The surface this nanobody covers on the acyl carrier protein of Frisingicoccus sp. is mostly helical. A serine sits at the start of one helix, followed by exposed leucine, phenylalanine, valine and methionine side chains, and acidic residues lie around this greasy patch. Every structure and outcome here is computed, so what is said about binding is inferred from models and has not been measured.

The target sequence: MLERIKETIANTLAVDADIIKPETSLKEDLEADSLDFVELVMSLEDEFDVKIGEDDTAKIQTVQDIIDYLKAQGVEE

The starting nanobody: QVQLQESGGGLVQAGGSLRLSCAASGRTFSDYLMGWFRQAPGKEREFVTAIRMSDGKANYADSVKGRFTISRDNAKNTAYLQMNSLKPEDTAVYYCAGINPDYLSFFGEDSYWGQGTQVTVSS

This is the structural model for those sequences.
């Protein structure tokens, strides 16, 4: 799971996947803005075949938040 | 004080076109993102498109790429959405949004929303 998340983030935000850790902040560490974030959300939905609602997107700040959300949706690994 | 005035919605036949406008007042939006979300009956609100007002960089949902074009006019504090090749699936209330790009989510604290405009595409 984590490696697929890192790859999706790296491709969307044009950053090195090796610098991405669970504690990495999308805004503070990767300097994502809301345009970057909406693109990332769409890419995550496509990669993991899930829907990420408005309330859930507002709660996502770190890579760990993405992991926790996907686990709550029943996504394995 | 801050208001987003939406216009341009209506009823159109499939294959037709509409142009939406979102005129902002009460502050300058030249450093902001502006865009549209839409909500169809029984569905959650979904992202359609947004444009960075400062440089014109835009992003589009896959469902509208090639059919919709967003543009901006900073002198009028206004964003425009040209919708071509409309399909019944595009029927929804379209909400204009404006957000400080320093925030991660359009649904966070420093965001502004219009009242919505109905777009109906008949077969």
């Amino acid at each position: 799971m984590l490696e697929r998340i890192k790859e999706t983030i790296a491709n969307t935000l044009a950053v090195d996947a090796d610098i991405i850790k669970p504690e990495t902040s999308l805004k503070e560490d990767l300097e994502a803005d809301s345009l970057d974030f909406v693109e990332l959300v769409m890419s995550l939905e496509d990669e993991f075949d899930v829907k990420i609602g408005e309330d859930d997107t507002a709660k996502i700040q770190t890579v760990q938040d993405i992991i926790d959300y996907l686990k709550a949706q029943g996504v394995e690994e | 004080q801050v208001q987003l005035q939406e216009s341009g919605g209506g009823l159109v036949q499939a294959g037709g076109s509409l142009r939406l406008s979102c005129a902002a007042s009460g502050r300058t939006f030249s450093d902001y993102l502006m865009g549209w979300f839409r909500q169809a009956p029984g569905k959650e609100r979904e992202f359609v498109t947004a444009i960075r007002m400062s440089d014109g960089k835009a992003n589009y949902a896959d469902s509208v790429k090639g059919r919709f074009t967003i543009s901006r006019d900073n002198a009028k504090n206004t964003a425009y959405l040209q919708m071509n090749s409309l399909k019944p699936e595009d029927t929804a209330v379209y909400y204009c949004a404006g957000i400080n790009p320093d925030y991660l989510s359009f649904f966070g604290e420093d965001s502004y929303w219009g009242q919505g405009t109905q777009v109906t595409v008949s077969s």

Numbering runs sequentially along each chain, without an antibody scheme, and residues belong to the nanobody unless assigned to the target. At the start, CDR2 lies against target Leu35, CDR3 runs past target Ser34 and Phe37, and framework Phe47 covers target Val38 and Met42. Each round modifies the best design so far, called the template.

What happens with Arg52 to Val in CDR2, plus Ser105 to Leu, Phe106 to Asn and Phe107 to Lys in CDR3? The variant ranks worse, and the starting design remains the template. Valine cannot keep the salt bridge to target Asp33, and the rings that rested on target Ser34 and Glu54 are gone. These losses may matter, but the new complex is too uncertain to read.

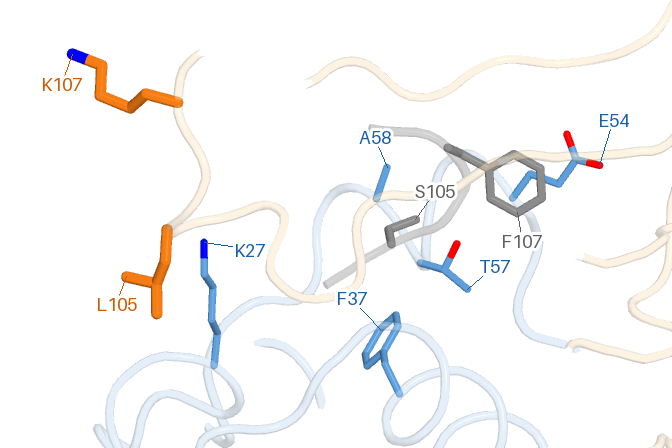
Ser105 to Leu and Phe107 to Lys, laid onto the earlier pose, with old side chains gray, new ones orange and target residues, including Phe37, Glu54 and Thr57, blue. In every panel, a dashed line is a polar contact in that particular model; a bond that most other predictions lack is treated as absent in the text.

How about Asn59 to Ile in CDR2, with Pro101 to Ser, Asp102 to Gln and Phe107 to His in CDR3? This set ranks better and becomes the template. Ile59 trades a hydrogen bond to target Glu39 for packing across target Leu35, Val38, Glu39 and Met42, a plausible gain on so greasy a surface. Ser101 pairs its backbone with that of target Ser34, Gln102 keeps the backbone bond to target Lys27, and His107 hydrogen-bonds to target Glu54 and Asp55. Any of these could contribute.

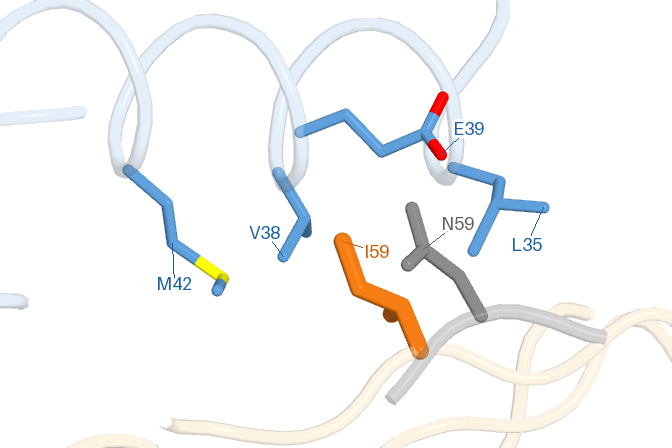
Asn59 to Ile beside target Leu35, Val38, Glu39 and Met42.

What comes of Leu33 to Val in CDR1, with Lys57 to Arg and Ala58 to Ser in CDR2? Together they are predicted to strengthen binding, and all are kept. Val33 still touches target Leu35, Arg57 inherits the salt bridge to target Glu39, and Ser58 has no lasting contact. The benefit may be indirect: Arg52 gains a salt bridge to target Asp36, and Ser105 settles against target Phe37.

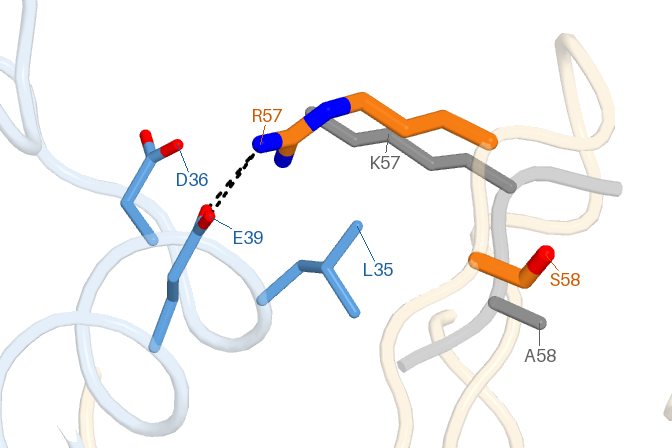
Lys57 to Arg and Ala58 to Ser, with target Leu35, Asp36 and Glu39.

Do Asn100 to Asp and Glu109 to Pro, both in CDR3, change anything? The pair scores above the template and is carried forward. Position 100 only grazes target Ser34 before and after, and position 109 has no stable partner, so the contacts do not explain the gain.

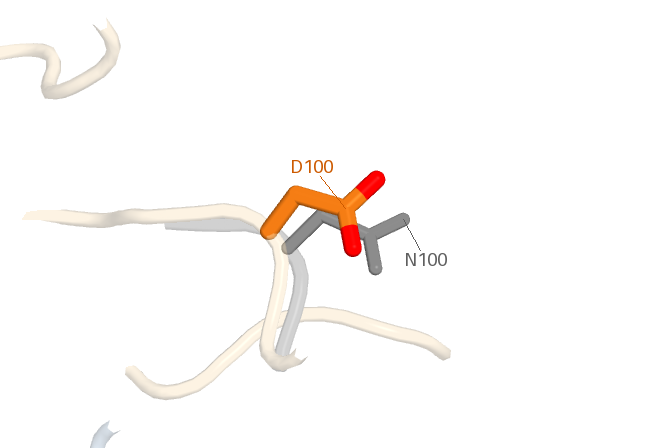
Asn100 to Asp, with no target residue close enough to draw.

What follows from Arg52 to Phe, Tyr103 to Arg, Leu104 to Pro and His107 to Leu? The design ranks far worse, and it sits differently on the target. Position 52 leaves target Asp33 and Asp36 for target Val38, Val41 and Met42, while position 104 moves from target Lys27, Ala32 and Phe37 to target Met42 and Ser43. Positions 103 and 107 lose their hold. Too many anchors seem to have gone at once.

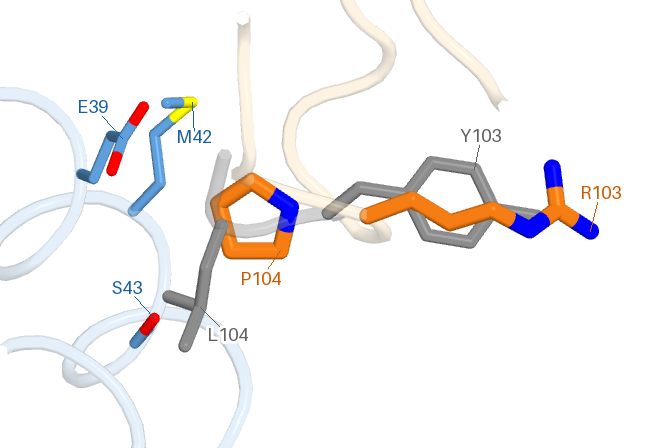
Leu104 to Pro and Tyr103 to Arg near target Glu39, Met42 and Ser43, with the old binder laid onto the new pose.

Where do Arg57 to Tyr, Leu104 to Ile, Ser105 to Arg and His107 to Gln lead? They land far below the template, without a reliable model of the complex. Tyrosine lacks the charge that paired with target Glu39, and arginine may be too bulky for serine's place against target Phe37.

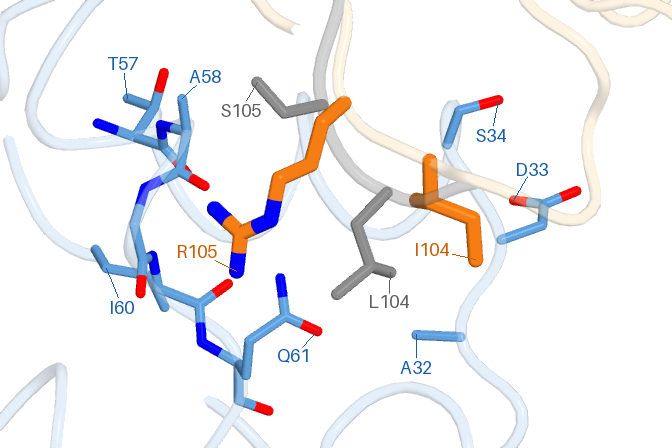
Leu104 to Ile and Ser105 to Arg, laid onto the earlier pose near target Ala32, Ser34, Thr57 and Gln61.

And Ile51 to Leu, Arg52 to Ser, Leu104 to Gly and Ser105 to Leu? These are expected to reduce affinity sharply. Ser52 gives up the salt bridges to target Asp33 and Asp36, and Arg57 takes them over at the expense of its link to target Glu39. Gly104 makes a backbone hydrogen bond to target Ser34 but has no side chain to fill leucine's place. Leu105 reaches target Ala58, apparently too little compensation.

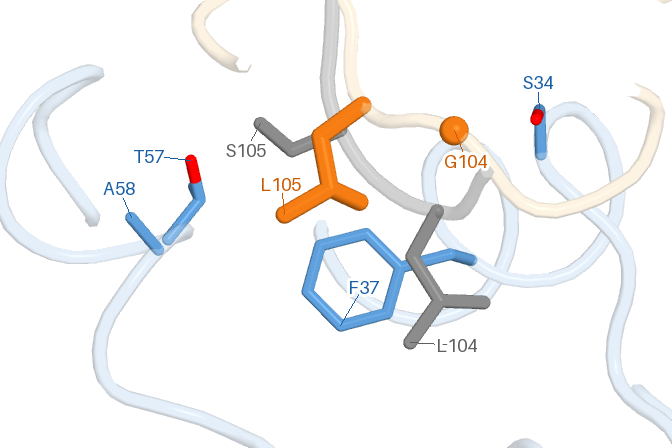
Leu104 to Gly and Ser105 to Leu near target Ser34, Phe37, Thr57 and Ala58, with the old binder laid onto the new pose.

What do Ser30 to Ile in CDR1 and Ser111 to Gly in CDR3 bring? The variant ranks about the same, so the template stays. Neither position holds a contact with the target. The backbones of Ser101 and Tyr103 pick up hydrogen bonds to target Ser34, with no evident benefit.

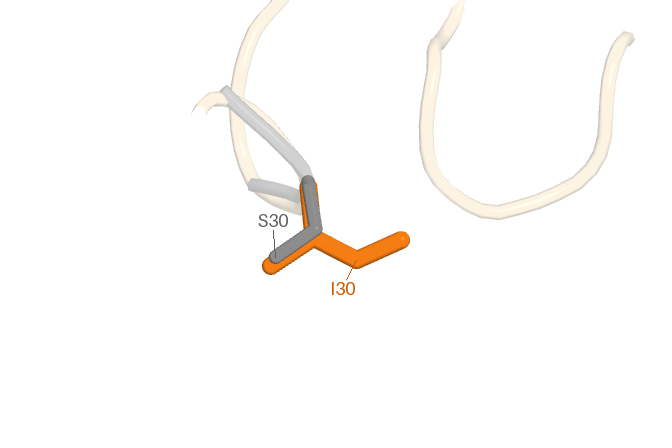
Ser30 to Ile, with no target residue near enough to show.

How does the nanobody take Ala50 to Ile, Arg57 to Tyr, Leu104 to Tyr and Phe106 to Met? Binding is predicted to weaken greatly, and the variant cannot be placed with confidence. The charge facing target Glu39 is again removed, as is the ring on target Val38. A broad tyrosine may also fit poorly where Leu104 nestles among target Lys27, Ala32 and Phe37.

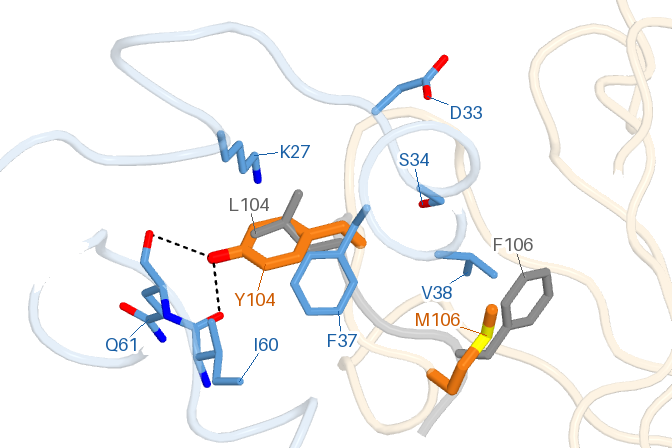
Leu104 to Tyr and Phe106 to Met, with target Lys27, Ser34, Phe37 and Val38.

What about Ile99 to Leu, Ser101 to Gly and Ser105 to Asp, all within CDR3? This round ranks far worse. Leu99 comes to rest on target Ser34 and Gly101 preserves its backbone pairing, but Asp105 shifts from target Phe37 to target Ala58. Tyr103 loses its backbone bond to target Ser34 and Leu104 slips off target Ala32, suggesting that the loop is unsettled.

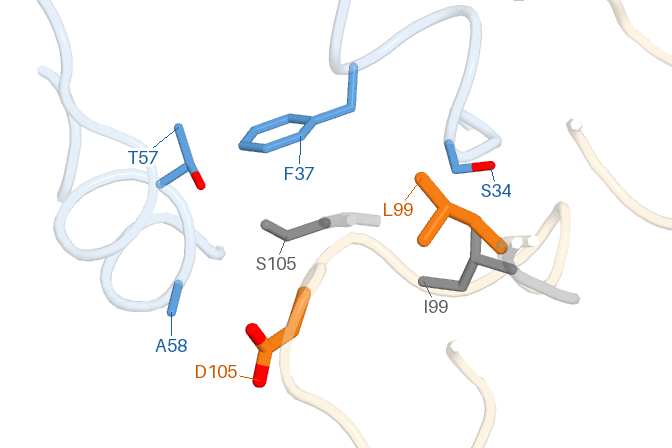
Ser105 to Asp and Ile99 to Leu among target Ser34, Phe37, Thr57 and Ala58.

What is the effect of Val33 to Ala, Arg52 to Thr, Ser101 to Asp and Tyr103 to Phe? Expected affinity falls steeply. The smaller Ala33 only brushes target Ser34 and Leu35, and positions 101 and 103 lose their backbone pairing with that serine. Thr52 touches target Leu35 but offers no charge, and Arg57 again leaves target Glu39 for target Asp33 and Asp36. One arginine seems unable to serve both acidic sites.

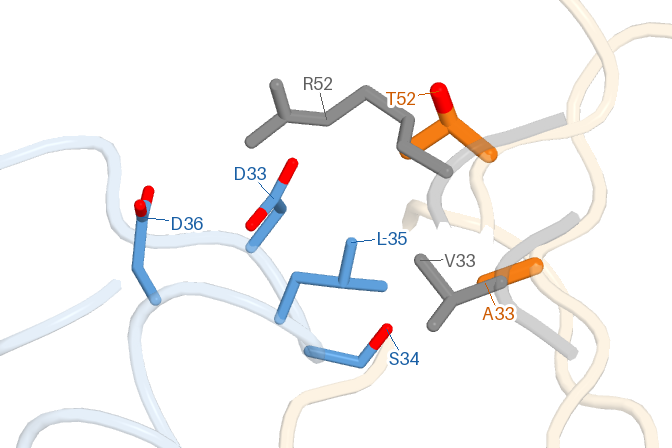
Arg52 to Thr and Val33 to Ala, facing target Asp33, Ser34, Leu35 and Asp36.

How do Ile99 to Thr, Gln102 to Asp and Leu104 to Arg fare? They score far below the template, and no dependable pose emerges. Asp102 made the backbone bond to target Lys27 in the starting design, so suspicion falls more on Arg104, which would put a positive charge beside that lysine in a spot suited to a hydrocarbon.

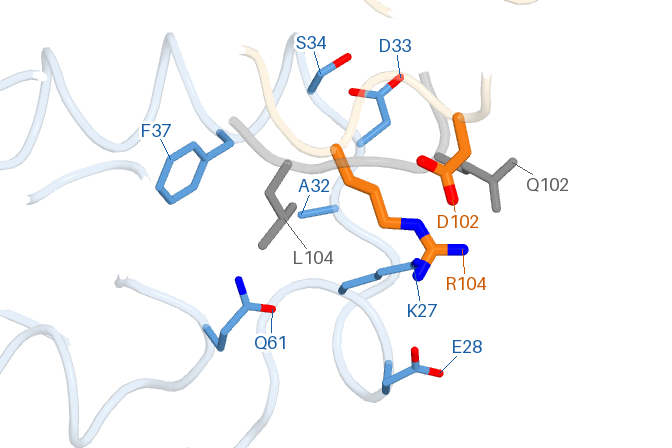
Leu104 to Arg and Gln102 to Asp, laid onto the earlier pose by target Lys27, Glu28, Ala32 and Phe37.

What if the replacements are Ser101 to Asn and Ser105 to Met? The pair is predicted to weaken binding substantially. Met105 stays on target Phe37 and extends to target Thr57 and Ala58, but Asn101 loses the backbone pairing with target Ser34, and Val33 also comes away from that serine. Larger side chains may keep the loop from seating closely.

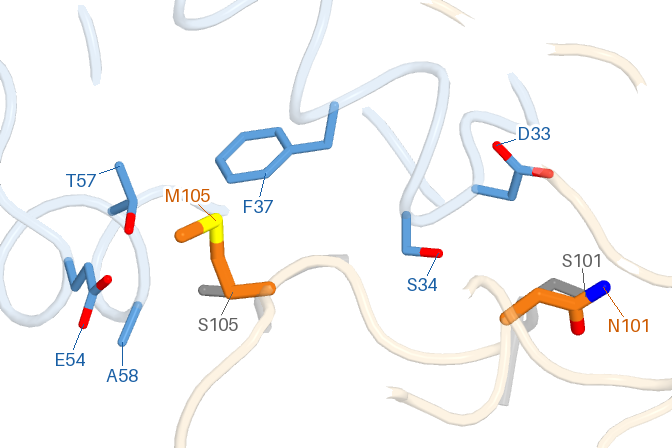
Ser105 to Met and Ser101 to Asn, with target Ser34, Phe37, Thr57 and Ala58.

Where do Ile51 to Arg, Tyr103 to Gln and Ser105 to Asp leave the design? It ranks far worse. The contacts hardly explain this: Gln103 keeps the backbone bond to target Ser34, and Asp105 stays on target Phe37 while hydrogen-bonding to target Thr57 and the backbone of target Ala58. Position 51 scarcely meets the target, so a charge there might instead disturb the nanobody's own packing.

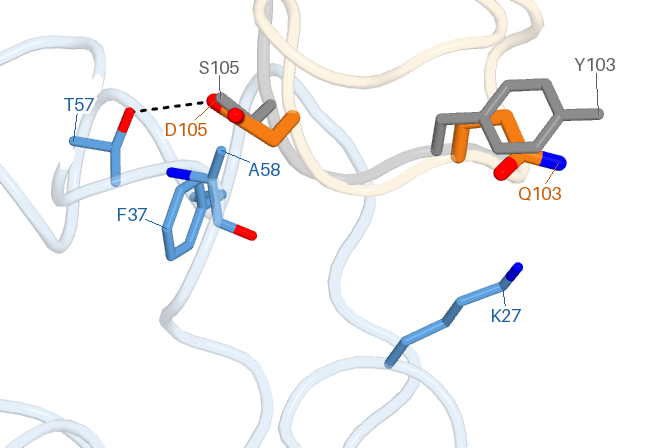
Ser105 to Asp and Tyr103 to Gln near target Lys27, Phe37, Thr57 and Ala58.

What results from Ala50 to Leu, Ile99 to Leu, Tyr103 to Asn and Ser105 to Tyr? A large reduction in affinity is expected. Leu50 adds packing against target Leu35 and Val38, and Tyr105 reaches the backbone of target Ile60 with a hydrogen bond. Yet positions 101 and 103 lose their backbone pairing with target Ser34, and Arg52 lifts off target Leu35. The added bulk seems to displace more useful contacts.

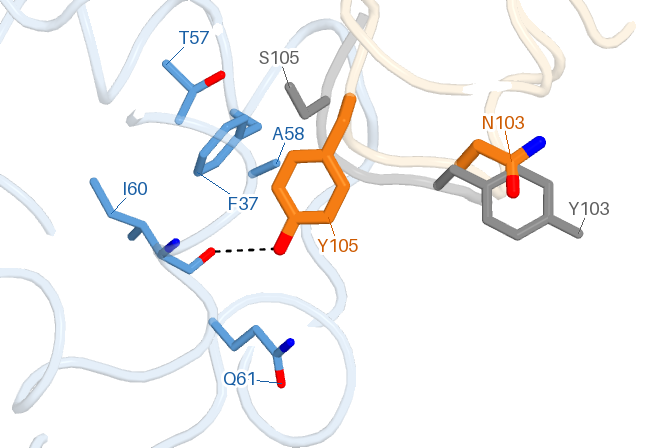
Ser105 to Tyr and Tyr103 to Asn, with target Phe37, Thr57, Ala58 and Ile60.

How do Val33 to Thr, Ile59 to Asn, Gln102 to Asn and His107 to Tyr compare? They score below the template. Thr33 and Asn59 hydrogen-bond to target Ser34 and Glu39 respectively, but position 59 no longer covers target Val38 and Met42. The arginine salt bridges to target Asp36 and Glu39 also disappear. Trading hydrophobic cover for hydrogen bonds looks like a poor exchange on this helix.

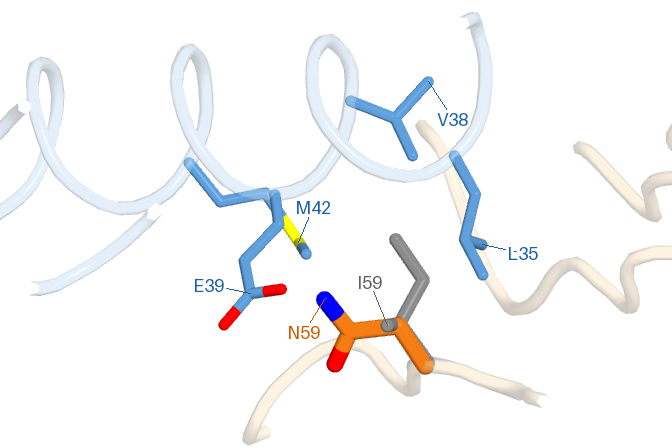
Ile59 to Asn beside target Leu35, Val38, Glu39 and Met42.

What about Phe29 to Ile and Asp31 to Asn in CDR1, with Asp110 to Tyr and Ser111 to Gly in CDR3? These are expected to enhance affinity, and the variant becomes the template. None has a steady target contact, but the backbones of Asp100, Ser101 and Tyr103 gain hydrogen bonds to target Ser34. Similar bonds accompanied Gly111 earlier without a gain, so they may not be the whole story. Shedding negative charge could also help against an acidic target.

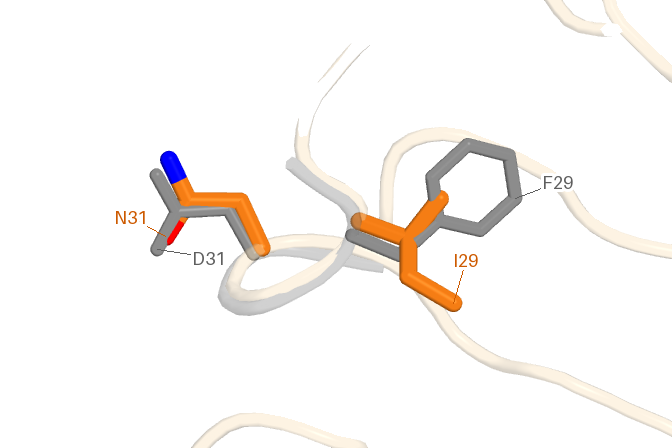
Phe29 to Ile and Asp31 to Asn, with no target residue within drawing range.

What do Arg52 to Tyr, Gln102 to Glu and His107 to Arg do? The result ranks far worse and is set aside. Arg107 might seem a natural partner for target Glu54, but there is no trustworthy pose to check. Tyr52 cannot form the salt bridges to target Asp33 and Asp36, a plausible cost given that every variant lacking Arg52 falls behind.

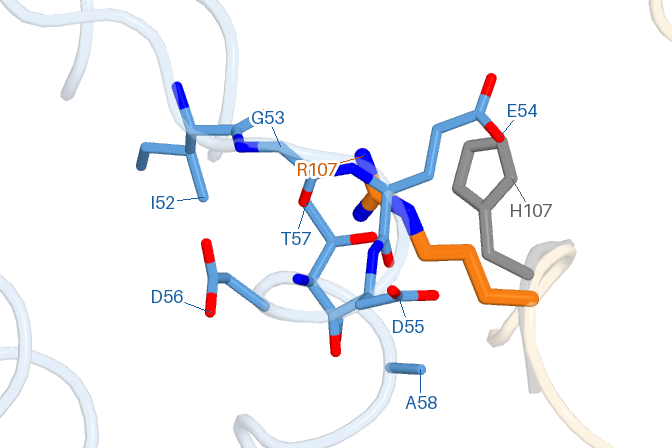
His107 to Arg, laid onto the earlier pose near target Glu54, Asp55, Asp56 and Thr57.

The best design is the template completed by Ile29, Asn31, Tyr110 and Gly111. It also carries Val33, Arg57, Ser58, Ile59, Asp100, Ser101, Gln102, His107 and Pro109 from earlier rounds. It ranks far better than the start, and its interface is modelled with confidence.

Its sequence: QVQLQESGGGLVQAGGSLRLSCAASGRTISNYVMGWFRQAPGKEREFVTAIRMSDGRSIYADSVKGRFTISRDNAKNTAYLQMNSLKPEDTAVYYCAGIDSQYLSFHGPYGYWGQGTQVTVSS

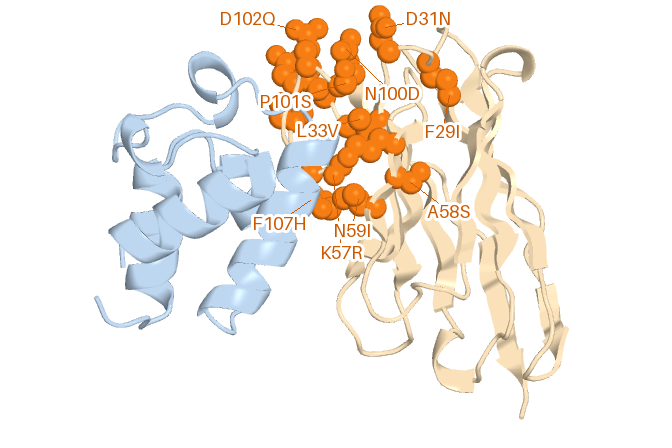
The final complex, with the target pale blue, the binder pale orange and side chains that differ from the start as orange spheres.

Because replacements always come in groups, the lessons are patterns across rounds. On the target's Leu35, Val38 and Met42, the predictions favor hydrophobic cover, supplied by Val33, Phe47, Ile59 and Phe106. Around that patch they favor well-placed positive charge: Arg52 for target Asp33 and Asp36, Arg57 for target Glu39, and framework Arg45 for target Glu54, where His107 also rests.

In CDR3, the predictions favor a backbone that lies close to target Ser34 and Lys27 through positions 100 to 103, small serines at 101 and 105, and a leucine at 104 against target Lys27, Ala32 and Phe37. They argue against removing Arg52, reshaping Leu104, making position 59 polar, or putting bulk or charge at 105, even when the new side chain adds contacts of its own.